Reading a nanobody interface, edit by edit

The target is a DUF6883 domain-containing protein from Solirubrobacterales, and the sequence shown may be just one domain of it. Its binding site combines a helical surface with neighbouring strands and loops.

Target sequence: MSWPPIVGDRLPRAAEAFGITEKLVTYSLNIDHPDGGPKAKGFEQILGITLADVDHLAKTLCREVLDAVITNVRDNAPFGFVCGVRLPVTGLRERSDRVIVIQTAWHLEHADDRPRLVTAYISG

Starting nanobody: QVQLVESGGGLVQAGGSLRLSCAASGFIFSKIDMRWYRQAPGKEREWVAAILAKSGSAYYADSVKGRFTISRDNAKNTVYLQMNSLKPEDTAVYYCNVDTARNPDRTVYYWGQGTQVTVSA

Predicted structure:
Amino acid sequence: MSWPPIVGDRLPRAAEAFGITEKLVTYSLNIDHPDGGPKAKGFEQILGITLADVDHLAKTLCREVLDAVITNVRDNAPFGFVCGVRLPVTGLRERSDRVIVIQTAWHLEHADDRPRLVTAYISG
Amino acid sequence: QVQLVESGGGLVQAGGSLRLSCAASGFIFSKIDMRWYRQAPGKEREWVAAILAKSGSAYYADSVKGRFTISRDNAKNTVYLQMNSLKPEDTAVYYCNVDTARNPDRTVYYWGQGTQVTVSA
Repeated sequence: MSWPPIVGDRLPRAAEAFGITEKLVTYSLNIDHPDGGPKAKGFEQILGITLADVDHLAKTLCREVLDAVITNVRDNAPFGFVCGVRLPVTGLRERSDRVIVIQTAWHLEHADDRPRLVTAYISG
Repeated sequence: QVQLVESGGGLVQAGGSLRLSCAASGFIFSKIDMRWYRQAPGKEREWVAAILAKSGSAYYADSVKGRFTISRDNAKNTVYLQMNSLKPEDTAVYYCNVDTARNPDRTVYYWGQGTQVTVSA
């Protein structure tokens, strides 16, 4: 695996990614979070996904990240890099006919580390 | 530098209780969210609970909801995990974890050394 991560490569150790449920519950699907609330509103309005659907979204992210490629890399010195990955997500219920490519960010602190979810959101 | 020291682990019978502590230093504790993770032998670390600094709101993994309570004491720079109704499945090394980055799109996280919890049938 190369270090630093490179745009166009797959996310290193994507099958072992972690922190997904934690970040979705506490931040990206948390309507009451001061910085995450707007992201949570976007998931609900555009895809019909709320905190009640966290297990569904977490499984979707775990599956989709396996084949995704890095679209941007931000230096997070001295704590490694944050890699951007774009993932398709199908909506729920009244939005089930909709697929949106969402933005996700994954932290790699050291070479050979498991990627940790930092954020997930619908860009507008 | 950032230090996280867990304590309070031990051997307990199923149905029993333990209270874990994590003493933190090297950052402004009152402004930083705190987390507990655990790792059973041969398994990956899994998230257990989190407590937000700003709102004080607590969040839990489904497997521990209703049995565990996370809390913090900003005067003592300490986060706690009260574990009730313990099951053998709760046997793990418990780690506290902090991400000291202010911006959610940046992350700087640290782990403690962990404290062993063993729940006997």

Both chains are numbered sequentially, without an antibody scheme. Initially, the binder's framework, CDR1 and CDR2 lie around the target helix carrying Glu22, Lys23, Val25 and Thr26, while CDR3 reaches target Tyr27, Phe79, His107 and Arg116. All structures and outcomes here are computed predictions, with no binding measurements behind them.

Every edit is to the binder, and each mutant is compared with the parent sequence, the best design so far.

1. Q: What happens with p.Arg35Lys + p.Thr107Gln? A: The mutant ranks about level, so the parent sequence stays. In CDR1, lysine keeps arginine's salt bridge to target Glu22 and its position near the like-charged target Lys23. In CDR3, Gln107 stops packing against target His107 but retains target Val118 and a backbone hydrogen bond to target Asn76. Most of the chemistry survives.

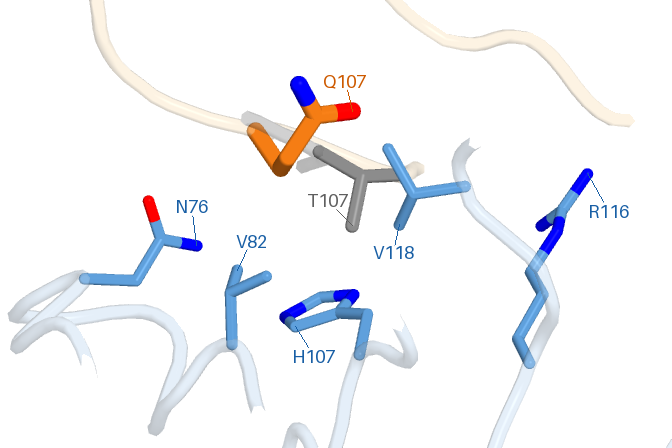
The p.Thr107Gln edit, with the old side chain gray, the new one orange, and target residues including Asn76, His107 and Val118 blue. Only one of the repeated predictions is pictured each time, with dashes for its possible hydrogen bonds; the discussion ignores those that don't recur across predictions.

2. Q: How does p.Lys54Arg + p.Tyr59Asn + p.Tyr109Val fare? A: The ranking is essentially unchanged, and the edits are dropped. In CDR2, Arg54 adds a salt bridge to target Asp35, while Asn59 still rests on target Val25 and Thr26 but loses the hydrogen bond to target Asn30. In CDR3, the small Val109 only grazes target Arg116, where tyrosine packed. Gains and losses may cancel.

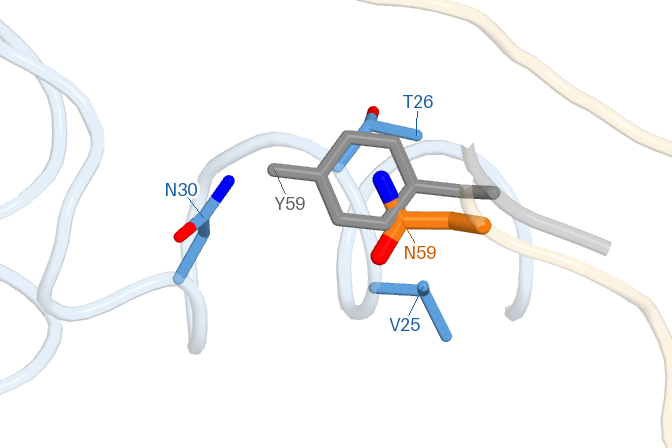
The p.Tyr59Asn edit beside target Val25, Thr26 and Asn30.

3. Q: What about p.Tyr59Trp + p.Asp99Pro? A: This mutant ranks better and becomes the parent sequence. Trp59 gives up target Thr26 and Asn30 and spreads across target Val25, Leu51 and Val54, a hydrophobic patch that plausibly suits its broad ring. In CDR3, Asp99 hardly reached target Arg116, and proline makes no lasting contact. The backbone of binder Arg45 also gains a hydrogen bond to target Arg114. Tryptophan is the likelier contributor, though it is not tested alone.

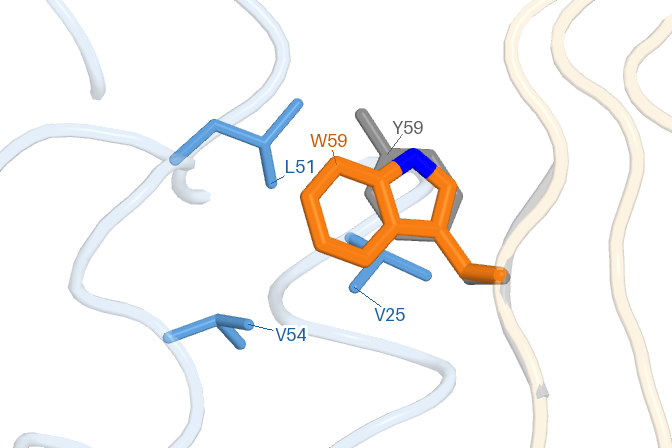
The p.Tyr59Trp edit near target Val25, Leu51 and Val54, with the old binder laid onto the new pose.

4. Q: Where does p.Asp33Pro + p.Pro99Asp + p.Thr107Gly land? A: It ranks far better, and all three edits carry forward. Pro33 in CDR1 packs against target Thr26, as aspartate did. The restored Asp99 now forms a salt bridge with target Lys23. Gly107 sheds threonine's packing and its bond to target Asn76, but hydrogen-bonds through its backbone to target His107 and Arg116. The backbones of binder Asp105 and Arg106 gain bonds to target Arg74 and Asn76, respectively. Glycine may let CDR3 settle against the strands, but the credit cannot be divided.

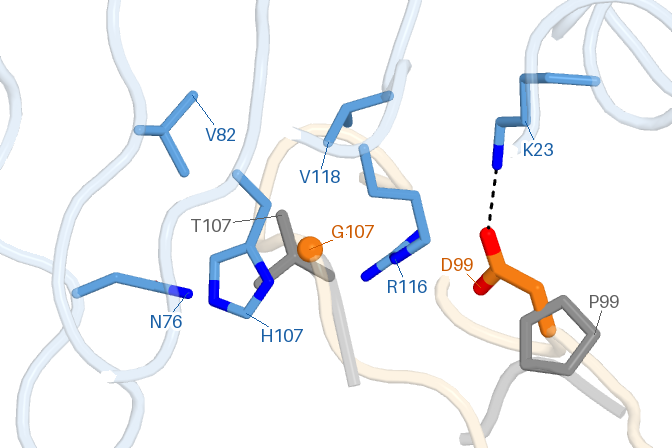
The p.Thr107Gly + p.Pro99Asp edits among target residues including Lys23, His107 and Arg116.

5. Q: What follows from p.Arg102Tyr + p.Tyr109Phe? A: The mutant ranks far worse and is discarded. CDR3 position 102 merely brushes target Asp35 either way. Phe109 still packs against target Arg116 but lacks the hydroxyl with which tyrosine now hydrogen-bonds to target Glu22. Binder Arg35 loses its salt bridge to that glutamate too, suggesting that these polar contacts support each other.

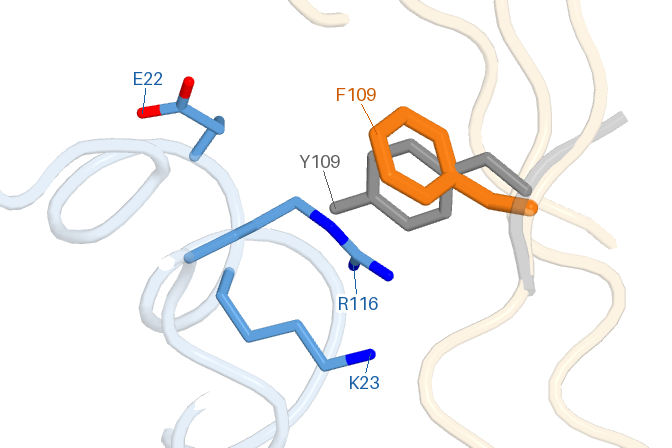
The p.Tyr109Phe edit near target Glu22, Lys23 and Arg116.

6. Q: How does p.Ile32Asn + p.Pro104Val compare? A: It ranks better, giving a new parent sequence. CDR1 position 32 has no stable target contact before or after. In CDR3, Val104 keeps proline's packing against target Tyr27 and adds a backbone hydrogen bond to target Lys23. Unlike proline, valine has a backbone NH and more freedom to turn, either of which might permit that bond.

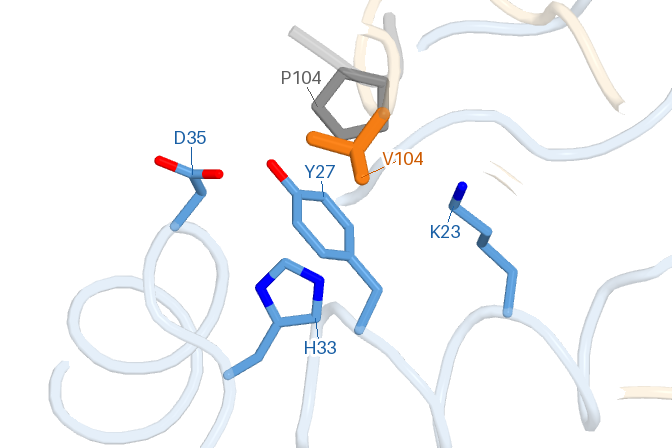
The p.Pro104Val edit near target Lys23, Tyr27, His33 and Asp35.

7. Q: What does p.Pro33Asp + p.Val104Pro do? A: The result ranks far worse, so the parent sequence stands. Asp33 keeps target Thr26 but loses proline's contact with target His33. Pro104 retains target Tyr27 without the backbone bond to target Lys23, and binder Tyr37 stops packing against target Glu22. A new salt bridge from binder Lys65 to target Asp55 evidently does not compensate.

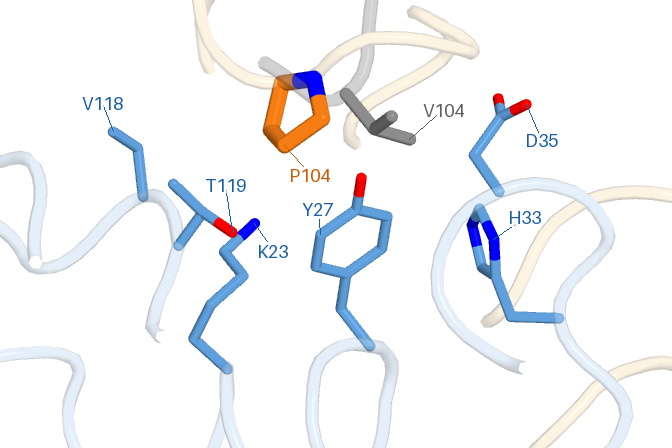
The p.Val104Pro edit among target residues including Lys23, Tyr27 and His33.

8. Q: What comes of p.Arg35Lys + p.Asp99Glu? A: Although both charges are preserved, the mutant ranks far worse and is set aside. Lys35 packs against target Glu22 and Thr26 but loses arginine's salt bridge to the first and hydrogen bond to the second. The longer Glu99 still pairs with target Lys23, while binder Tyr109 loses its bond to target Glu22. Lysine kept its salt bridge in mutant 1, so the present pose, or the accompanying glutamate, may make the difference.

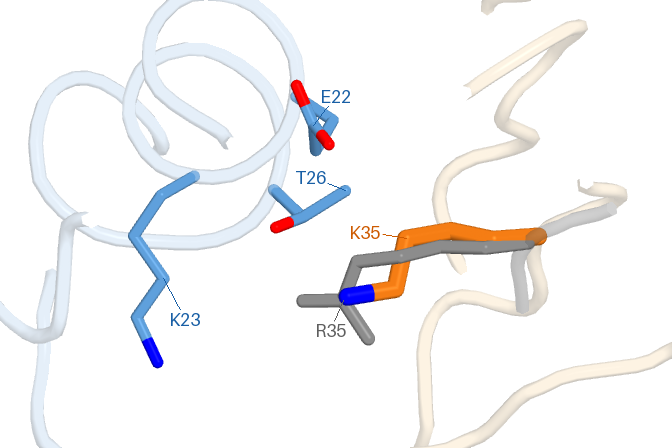
The p.Arg35Lys edit beside target Glu22, Lys23 and Thr26.

9. Q: How does p.Trp59Tyr + p.Val104Pro + p.Tyr109Asn rank? A: Far worse, and nothing is kept. Tyr59 touches target Val25 but no longer Leu51 or Val54. Pro104 again lacks the backbone bond to target Lys23. The short Asn109 loses the bond to target Glu22 and scarcely meets target Arg116. Any of these losses could contribute.

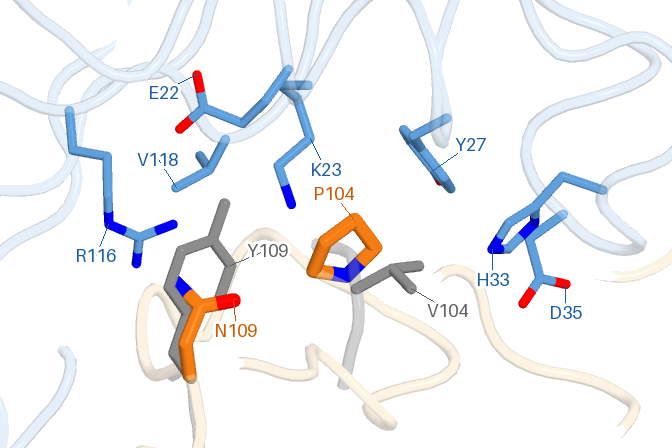
The p.Val104Pro + p.Tyr109Asn edits among target residues including Glu22, Lys23, Tyr27 and Arg116.

10. Q: What is the effect of p.Leu52Val + p.Asp105Thr? A: This pair ranks worse and is not adopted. In CDR2, Val52 packs against target Thr26 as leucine did. Thr105 keeps the backbone bond to target Arg74 and adds a side-chain bond there, but forfeits aspartate's hydrogen bond to target Tyr27 and salt bridge to target Lys39. A negative charge probably suits this basic corner better.

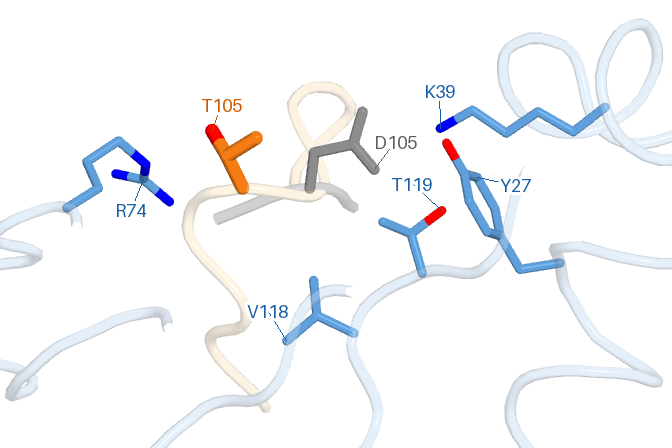
The p.Asp105Thr edit near target Tyr27, Lys39 and Arg74.

11. Q: What happens with p.Pro33Lys + p.Ala50Met? A: The mutant ranks far worse, leaving the parent sequence in place. Pro33 had rested on target Thr26 and His33, and Ala50 in CDR2 had just skimmed target Val25 and Thr26. Longer side chains might crowd the helix, but the mutant's placement is too uncertain for its contacts to be read.

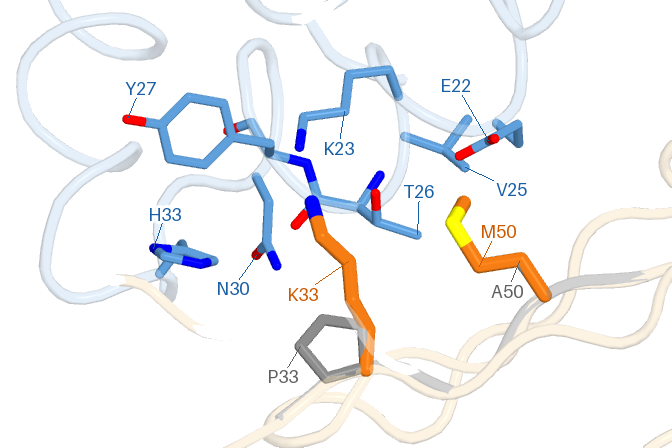
The p.Pro33Lys + p.Ala50Met edits near target Val25, Thr26 and His33, with the mutant laid onto the earlier design's pose.

12. Q: And p.Pro33Arg + p.Leu52Phe + p.Tyr109Leu? A: It ranks far worse and is rejected. Arg33 and Phe52 enlarge residues that sat against target Thr26, and Leu109 removes the hydroxyl that bonded to target Glu22. No reliable binding arrangement is predicted, so crowding and lost hydrogen bonding remain guesses.

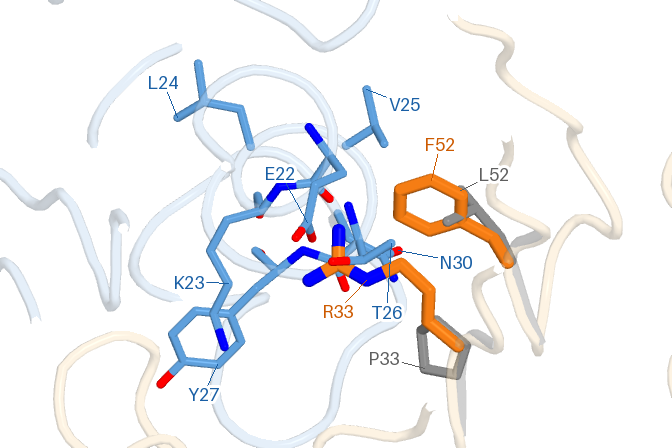
The p.Pro33Arg + p.Leu52Phe edits near target Val25, Thr26 and Tyr27, with the mutant laid onto the earlier design's pose.

13. Q: Where does p.Asp99Glu + p.Tyr109Asn fall? A: The parent sequence holds, as this mutant ranks far worse. Glu99 preserves the salt bridge to target Lys23, but Asn109 loses target Glu22 and most of its contact with target Arg116. Binder Arg35 loses its salt bridge to target Glu22, and binder Tyr37 leaves target Phe18. Shrinking position 109 was tolerated in mutant 2, perhaps because tyrosine was not yet bonded to the glutamate.

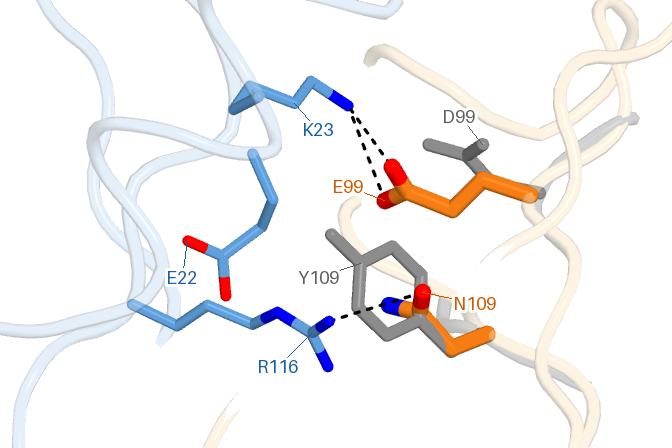
The p.Tyr109Asn + p.Asp99Glu edits near target Glu22, Lys23 and Arg116.

14. Q: How does p.Trp59Tyr + p.Val108Ala perform? A: These edits rank far worse together and are dropped. Tyr59 again misses target Leu51 and Val54, while Ala108 in CDR3 loses valine's packing against target Phe79. Binder Gly107 also loses its backbone bond to target His107. Both edits reduce hydrophobic contact, a plausible cause.

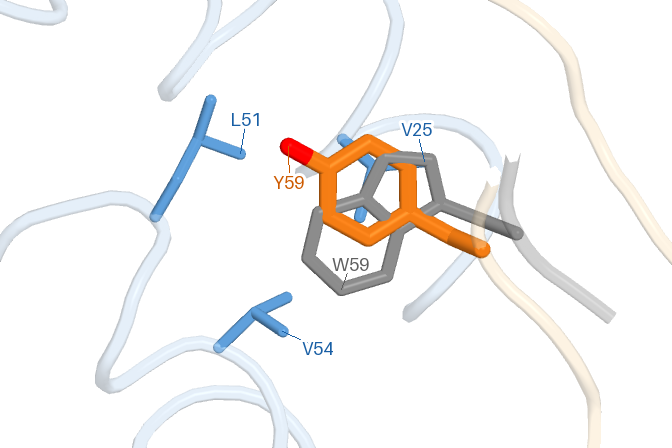
The p.Trp59Tyr edit beside target Val25, Leu51 and Val54.

15. Q: What does p.Lys54Arg + p.Gly107Ser bring? A: A mutant that ranks far worse and is not kept. Arg54 packs against target Asp32 just as lysine did. Ser107 trades glycine's backbone bonds to target His107 and Arg116 for one to target Asn76 and packing against target Val118. That resembles Gln107 and the starting Thr107, suggesting that a side chain here shifts the loop. A new salt bridge from binder Asp99 to target Arg116 does not rescue the ranking.

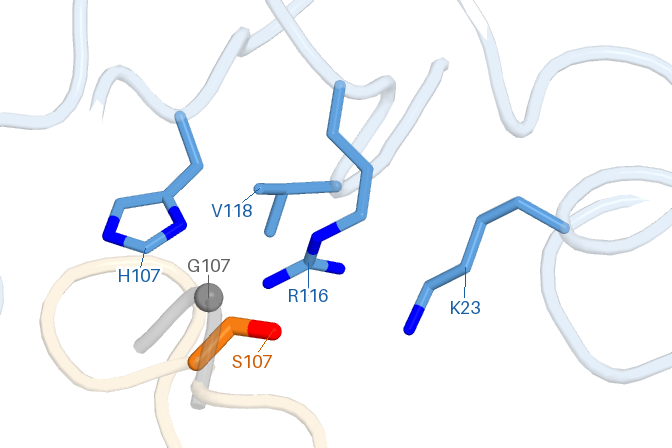
The p.Gly107Ser edit near target Lys23, His107, Arg116 and Val118.

The best design is mutant 6, which ranks far better than the start and has a confidently predicted interface. It carries p.Ile32Asn + p.Asp33Pro + p.Tyr59Trp + p.Pro104Val + p.Thr107Gly.

Final nanobody: QVQLVESGGGLVQAGGSLRLSCAASGFIFSKNPMRWYRQAPGKEREWVAAILAKSGSAWYADSVKGRFTISRDNAKNTVYLQMNSLKPEDTAVYYCNVDTARNVDRGVYYWGQGTQVTVSA

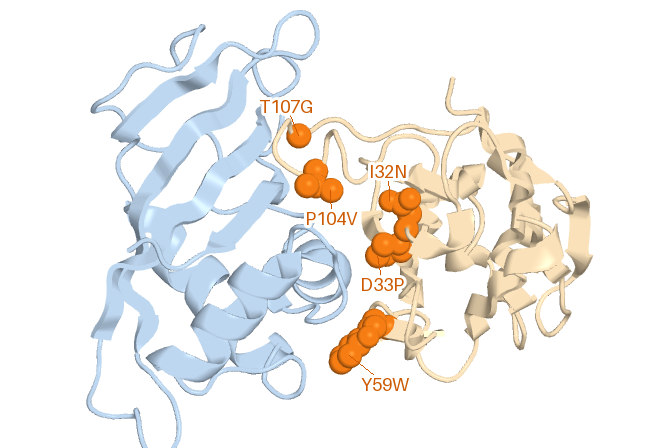
The final complex, with the target pale blue, the binder pale orange, and side chains that differ from the start as orange spheres.

What does this target want? Edits always came in groups, so individual roles are inferred. At the helix, the predictions favor binder Arg35, Tyr37 and Tyr109 around target Glu22, with a short acid, Asp99, facing target Lys23. They favor compact Pro33 against target Thr26 and His33, and a broad Trp59 ring over target Val25, Leu51 and Val54.

Along CDR3, they favor Val104 against target Tyr27 with its backbone bonded to target Lys23, acidic Asp105 beside target Lys39, Gly107 against the strands, and hydrophobic Val108 on target Phe79. Once this arrangement is in place, the predictions argue against long or charged residues at binder position 33, proline at 104, a side chain at 107, smaller residues at 59 or 108, and losing the tyrosine at 109. Even charge-preserving swaps at 35 and 99 call for caution.